The target was an EthD domain-containing protein from Actinomycetota, and the sequence used may represent one domain of it. The binding site lay mainly on a helical region, with neighboring strands along one edge. The binder was a nanobody, numbered here sequentially along its chain rather than by an antibody scheme. All structures and changes in binding were computed, not measured.

Target sequence: MFKAVVLWERAPDADWYARHTELCKQVPGVTFRAGRILGSPAGKPDREQYAEFEFADRESFDRGMSSMEMGAAVEDGQTQGIPFHVYFVEVA

Starting nanobody: QVQLQESGGGLVQPGGSLRLSCAASGRTISTDTVSWFRQAPGKEREFVATAYGRNGFTFYADSVQGRFTVSRDNAKNTVYLQMNSLKPEDTAVYYCAILRGRSPTDYYYYWGQGTQVTVSS

The predicted pose of the binder on its target:
């Protein structure tokens, strides 16, 4: 199982994020999940919004990540001026 | 009107290196998603690499991971594809493309003209 994990430095506006999520769900082969980061035992978290693009296998991950829909989702996310960080994950 | 022009292609021996350039005019591409594709004769165009938006994070096809690197020179309005450890199977016409939106749900690629890369002994 493969994922693109997205961590936002601040939480975007909730109504905007709901609309953004609809673009993220259009990525081929994706199970998309997102949520607010509730906190950290280490103190105030430096990330406030979580998202993940989950794919069943490497082939679907490559197809989803190379898709036009993925590009559109990233560009839409960038309109908010909030930095976000992307990690590619192979889940053992 | 946006125009994309690839350059830097040529004939190279296996194991060699080339750097392709994608120069844009008529539009600033510094925050655009810019992708590289390639097409060998008689085959469908295939994805090679992308540099997403202004964050500049990148994604590569498995067949080129570790050998190819995408970078930007925003002062020159140009995206590069550095190709190392070239193999005969990398032989193709290479195209750059920018992602364009007509609406929030309607996207298309705007394509460059292409540059030939030939990897042969």
């Amino acid at each position: 199982m493969f994922k693109a994990v997205v961590l936002w430095e601040r939480a975007p506006d909730a109504d905007w994020y709901a609309r953004h999520t609809e673009l993220c769900k259009q990525v081929p082969g994706v199970t998309f999940r997102a949520g607010r980061i509730l906190g950290s035992p280490a103190g105030k978290p430096d990330r406030e919004q979580y998202a993940e693009f989950e794919f069943a296998d490497r082939e679907s991950f490559d197809r989803g990540m190379s898709s036009m829909e993925m590009g559109a989702a990233v560009e839409d996310g960038q309109t908010q001026g909030i930095p976000f960080h992307v990690y590619f994950v192979e889940v053992a | 009107q946006v125009q994309l022009q690839e350059s830097g292609g040529g004939l190279v021996q296996p194991g060699g290196s080339l750097r392709l350039s994608c120069a844009a005019s008529g539009r600033t591409i510094s925050t655009d998603t810019v992708s590289w594709f390639r097409q060998a004769p008689g085959k469908e165009r295939e994805f090679v690499a992308t540099a997403y938006g202004r964050n500049g994070f990148t994604f590569y096809a498995d067949s080129v991971q570790g050998r190819f690197t995408v970078s930007r020179d925003n002062a020159k309005n140009t995206v590069y594809l550095q190709m190392n450890s070239l193999k005969p199977e990398d032989t193709a016409v290479y195209y750059c493309a920018i992602l364009r939106g007509r609406s929030p749900t309607d996207y298309y690629y705007y394509w460059g003209q292409g540059t030939q890369v030939t990897v042969s002994s």

In the starting model, the nanobody's CDR2 met a largely hydrophobic surface that included target M65, V74, V86 and F88, while CDR3 rested against target M68, G71 and A72. CDR1 reached target E75, and the framework touched target R58 and S66. Each variant was compared with the parent sequence, the best design up to that point.

## Variant 1: positions 52, 104 and 108

Changing Y to N at position 52, P to L at position 104 and Y to N at position 108 made predicted affinity far lower. In CDR2, Y52 had hydrogen-bonded to the backbone of target M65 and lain against target M70, G71 and V74. The CDR3 residues P104 and Y108 had only grazed target L23 and M68, respectively. The variant could not be placed reliably, but losing the Y52 ring seemed the likeliest cause.

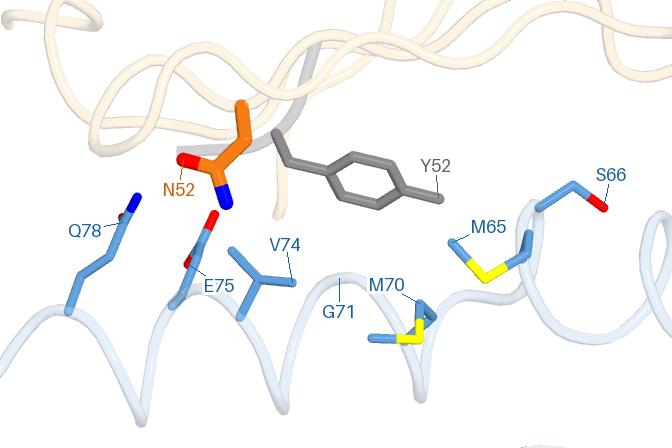
Y to N at position 52, overlaid on the parent's pose, with the old side chain gray, the new one orange and target residues, including M65, M70, G71 and V74, blue. The close-ups each come from a single predicted structure, whose polar contacts are dashed; the text counts only contacts that most of the models share.

## Variant 2: positions 53 and 58

A variant with G to I at position 53 and T to E at position 58 was predicted to bind much worse. These CDR2 residues had made only marginal contact, G53 with target Q78 and T58 with target F88, and no dependable pose emerged. Glycine permits tight turns that isoleucine resists, while glutamate may have been unwelcome near a hydrophobic surface.

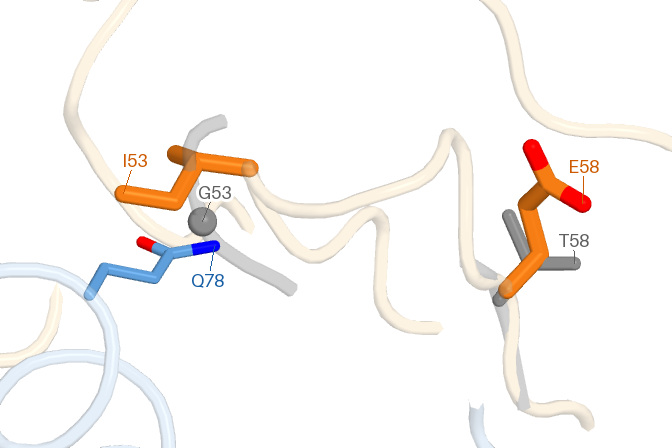
G to I at position 53 and T to E at position 58, overlaid on the parent's pose with target Q78.

## Variant 3: positions 33 and 99

The calculation disfavored T to V at position 33 combined with L to S at position 99. In CDR1, T33 had hydrogen-bonded to target E75 through both backbone and side chain; in CDR3, L99 had covered target M68 and G71. The new pose was uncertain. Valine lacks threonine's hydroxyl and serine lacks leucine's nonpolar bulk, so either could have been responsible.

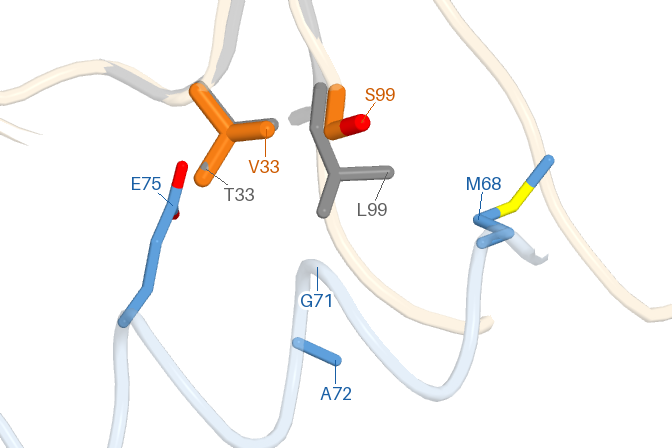
T to V at position 33 and L to S at position 99, overlaid on the parent's pose with target M68, G71, A72 and E75.

## Variant 4: position 54

Substituting R to Y at position 54 left predicted affinity about the same. The backbone of this CDR2 residue kept its hydrogen bond to target Q78, but the bond from arginine's side chain to the Q78 backbone disappeared. That side-chain bond apparently contributed little. The starting design remained the parent sequence.

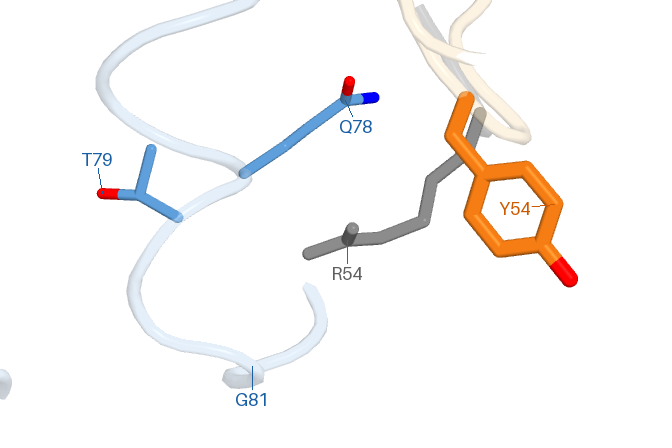
R to Y at position 54, with target Q78, T79 and G81.

## Variant 5: positions 53 and 109

With G to R at position 53 and Y to E at position 109, the nanobody was expected to be a much weaker binder. No reliable complex was obtained. Arginine may have crowded the spot where G53 skimmed target Q78, and glutamate was a poor chemical substitute for the CDR3 ring that had leaned on target M68.

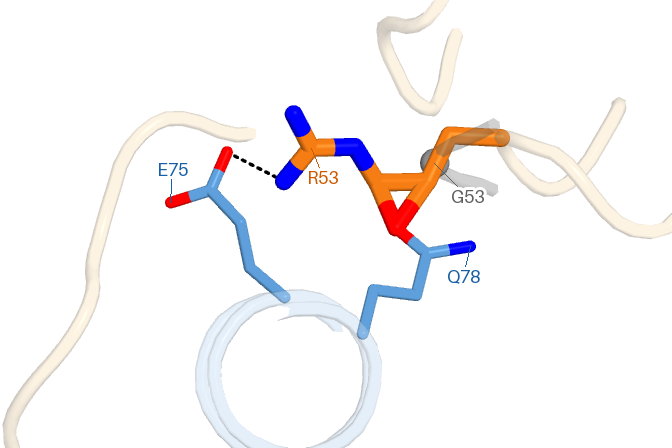
G to R at position 53, with target E75 and Q78.

## Variant 6: positions 52 and 109

Predicted affinity decreased sharply on changing Y to G at position 52 and Y to K at position 109. The binding geometry was unresolved. Glycine offered nothing to fill the space against target M70, G71 and V74, and lysine replaced the ring beside target M68 with a charged chain. Their separate costs could not be distinguished.

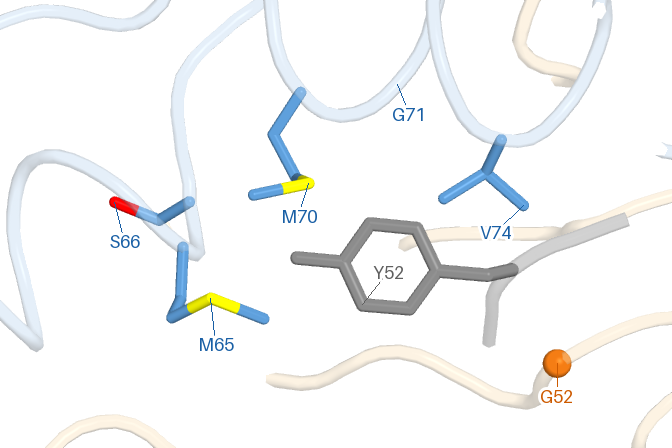
Y to G at position 52, with target M65, S66, M70, G71 and V74.

## Variant 7: positions 33 and 108

The pairing of T to L at position 33 with Y to G at position 108 was strongly disfavored by the calculation. It gave no trustworthy pose. Leucine could not supply the side-chain hydrogen bond to target E75. Although Y108 had scarcely reached target M68, glycine there might also have loosened CDR3.

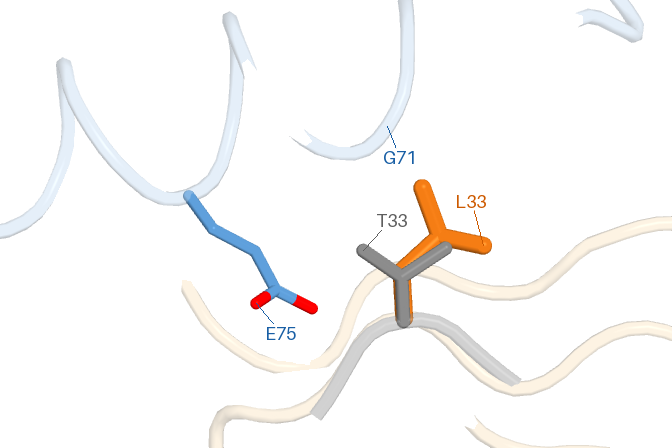
T to L at position 33, overlaid on the parent's pose with target G71 and E75.

## Variant 8: positions 33, 52 and 108

Together, T to N at position 33, Y to I at position 52 and Y to M at position 108 were predicted to make binding far worse. Placement was again uncertain. Asparagine is polar but may not have matched threonine's geometry at target E75, and isoleucine had no hydroxyl for the target M65 backbone. The slight contact of Y108 with target M68 offered little explanation.

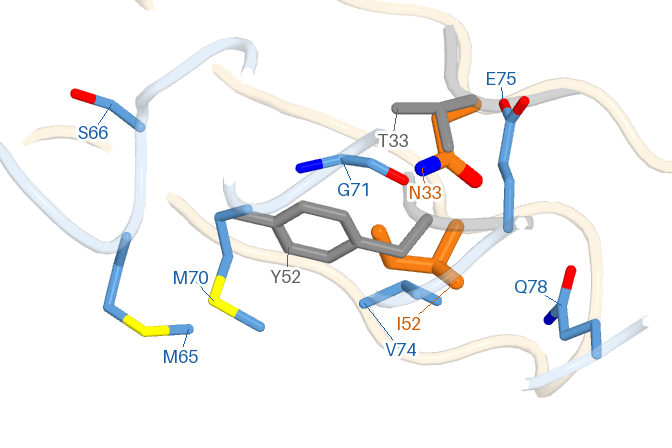
T to N at position 33 and Y to I at position 52, overlaid on the parent's pose with target residues including M65, V74 and E75.

## Variant 9: positions 104 and 108

Predicted affinity was essentially unchanged by P to S at position 104 with Y to F at position 108. Like their predecessors, S104 brushed target L23 and F108 brushed target M68. Neither the proline ring nor the tyrosine hydroxyl appeared necessary at this fringe of the interface. The substitutions were not kept.

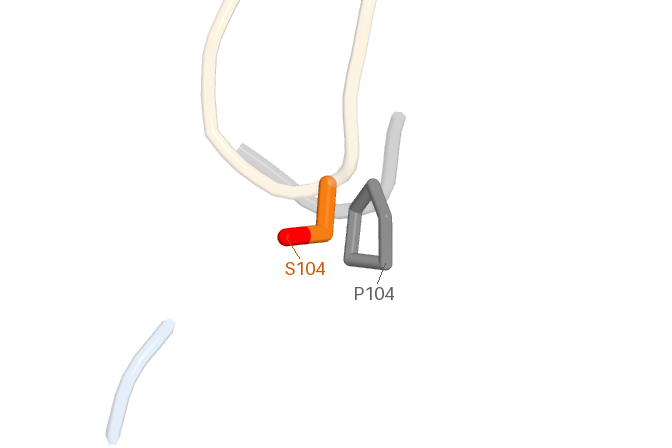
P to S at position 104, with no target residue close enough to be drawn.

## Variant 10: positions 55 and 101

Changing N to T at position 55 and G to I at position 101 increased predicted affinity. In CDR2, N55 had hardly met target Q78, whereas T55 both hydrogen-bonded to it and nestled against it. In CDR3, G101 had lacked a steady contact, whereas I101 reached target A72 and E75. Both plausibly helped by adding close-fitting surface, and this variant became the parent sequence.

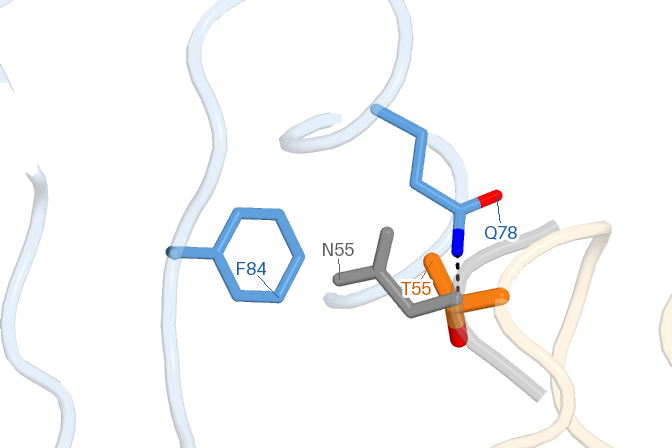
N to T at position 55, with target Q78 and F84.

## Variant 11: positions 57, 100 and 105

The combination of F to H at position 57, R to N at position 100 and T to G at position 105 was expected to bind much worse. In CDR2, F57 had sat against target V74, V86 and F88; R100 and T105, in CDR3, had no persistent target contacts. Without a credible pose, the contacts could not identify the cause.

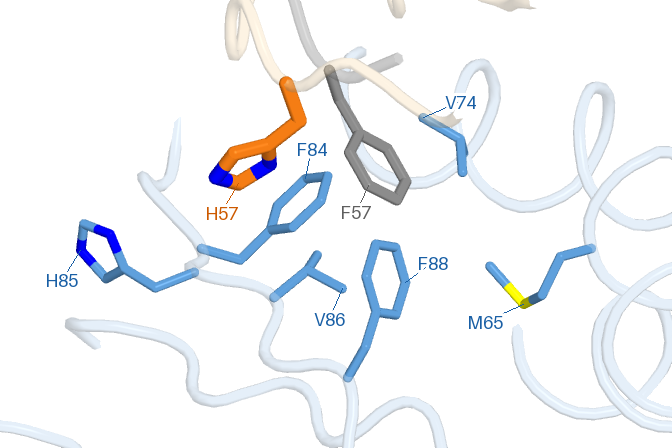
F to H at position 57, with target residues including V74, F84, V86 and F88.

## Variant 12: positions 32, 57 and 105

The calculation favored D to S at position 32 together with F to H at position 57 and T to G at position 105. H57 gave up target V74 and F88 but kept V86, added contact with F84, and hydrogen-bonded to Q78 and the F84 backbone. In CDR1, S32 only grazed target E75, as D32 had. G105 made no steady contact, and binder I101 lost its contact with E75.

Because variant 11 shared H57 and G105, its decline may have come from losing R100, perhaps a support for CDR3. Alternatively, removing the negative charge of D32 near target E75 may have compensated here. All three substitutions entered the parent sequence.

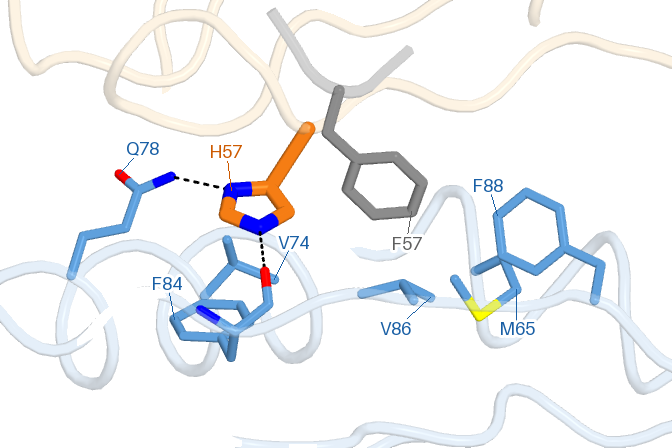
F to H at position 57, with target residues including V74, Q78, F84 and V86.

## Variant 13: position 57

The single substitution H to M at position 57 gave higher predicted affinity. Methionine surrendered histidine's hydrogen bonds but retained target F84 and V86 and recovered V74. A flexible nonpolar chain seemed to suit this hydrophobic patch better than a polar ring. M57 was carried forward.

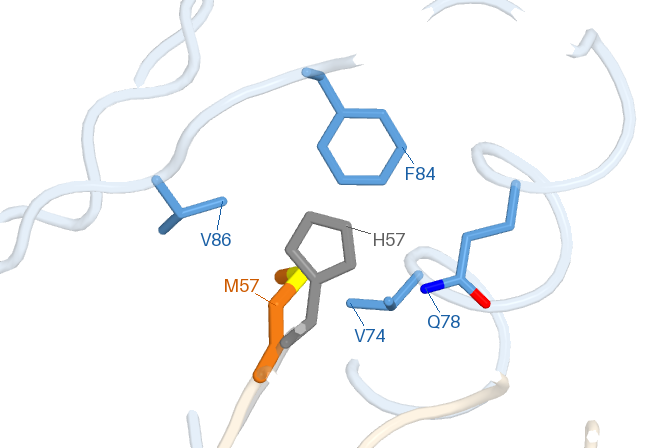
H to M at position 57, with target V74, Q78, F84 and V86.

## Variant 14: position 101

After I to P at position 101, predicted affinity decreased greatly. Proline lost isoleucine's contact with target A72. Elsewhere, binder T55 parted from target Q78 and binder Y107 from target E69, while binder T31 gained a backbone hydrogen bond to Q78. These scattered changes suggested that proline's constrained backbone had altered CDR3 and shifted the interface.

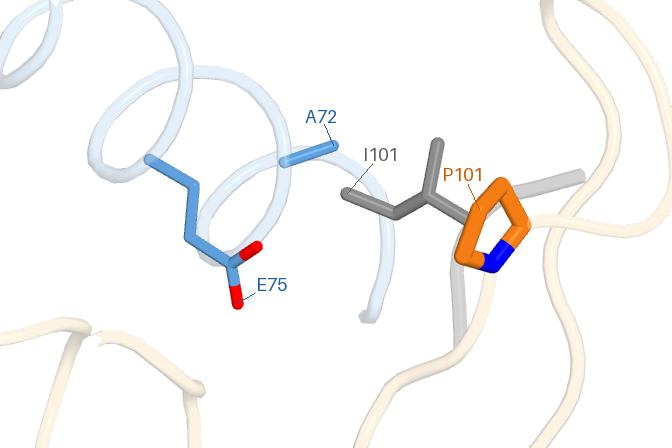
I to P at position 101, with target A72 and E75.

## Variant 15: position 52

A variant carrying only Y to L at position 52 was expected to be a far weaker binder. Leucine kept target M70 but lost G71, V74 and the hydrogen bond to the M65 backbone. Binder M57 traded target F84 for F88, and binder T55 left target Q78, to which the binder's T31 backbone now bonded. Binder D62 also approached the like-charged target D62. Hydrophobicity alone apparently could not hold the interface in register.

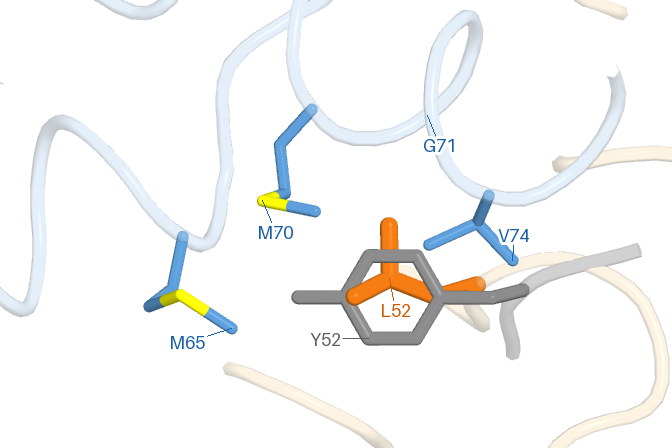
Y to L at position 52, with target M65, M70, G71 and V74.

## Variant 16: position 52

On its own, Y to N at position 52 was predicted to bind far worse. No convincing pose was found. Asparagine can form hydrogen bonds, but was probably too short and polar to reach the target M65 backbone while covering M70, G71 and V74. With leucine's result, this suggested that the position needed tyrosine's combination of ring and hydroxyl.

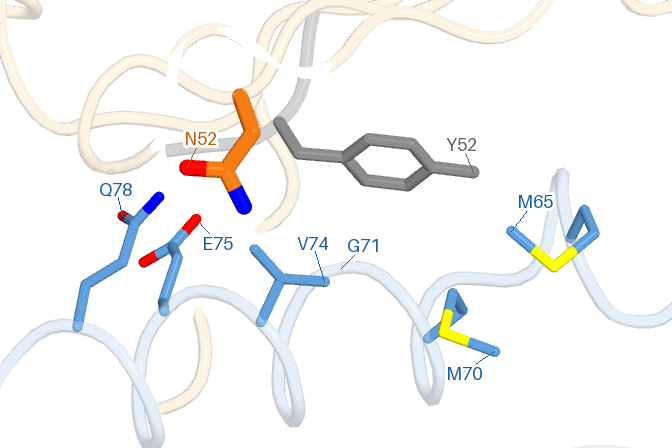
Y to N at position 52, overlaid on the parent's pose with target residues including M65, M70, G71 and V74.

## The resulting design

Variant 13 was the best overall. It was predicted to bind far better than the starting nanobody, with a confidently modelled interface, and differed from it by carrying S32, T55, M57, I101 and G105.

Final nanobody: QVQLQESGGGLVQPGGSLRLSCAASGRTISTSTVSWFRQAPGKEREFVATAYGRTGMTFYADSVQGRFTVSRDNAKNTVYLQMNSLKPEDTAVYYCAILRIRSPGDYYYYWGQGTQVTVSS

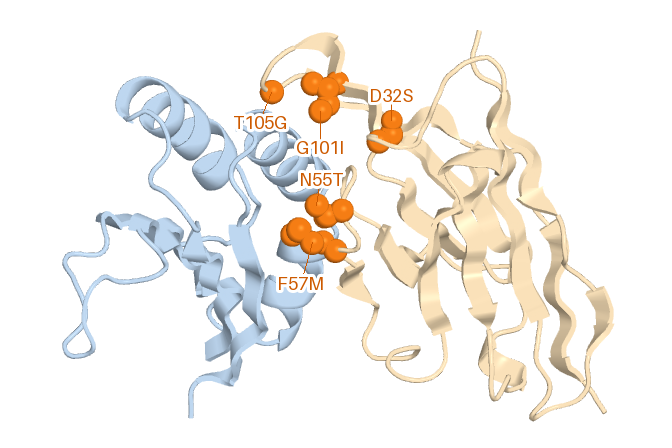
The final complex, with the target pale blue, the binder pale orange and side chains that differ from the start as orange spheres.

The predictions favored a hydrophobic interface secured by well-placed hydrogen bonds. Binder Y52 was the clearest requirement, covering target M70, G71 and V74 while bonding to the M65 backbone. Position 57 did best with flexible, nonpolar methionine against target V74, F84 and V86. Small hydroxyl side chains suited the polar sites, with binder T33 at target E75 and T55 at target Q78, while binder L99, I101, Y107 and Y109 supplied nonpolar surface around target M68 and A72.

Binder F59 against target F61, D62, M65 and F88, binder F47 against target S66, and the salt bridge from binder D62 to target R58 completed the modelled interface but were never varied. Positions 54, 104 and 108 tolerated some change. The calculation most clearly disfavored replacing Y52 or putting proline at position 101. Bulk at position 53, charge at position 109 and loss of T33 or R100 also appeared unfavorable, although these were tested only alongside other substitutions.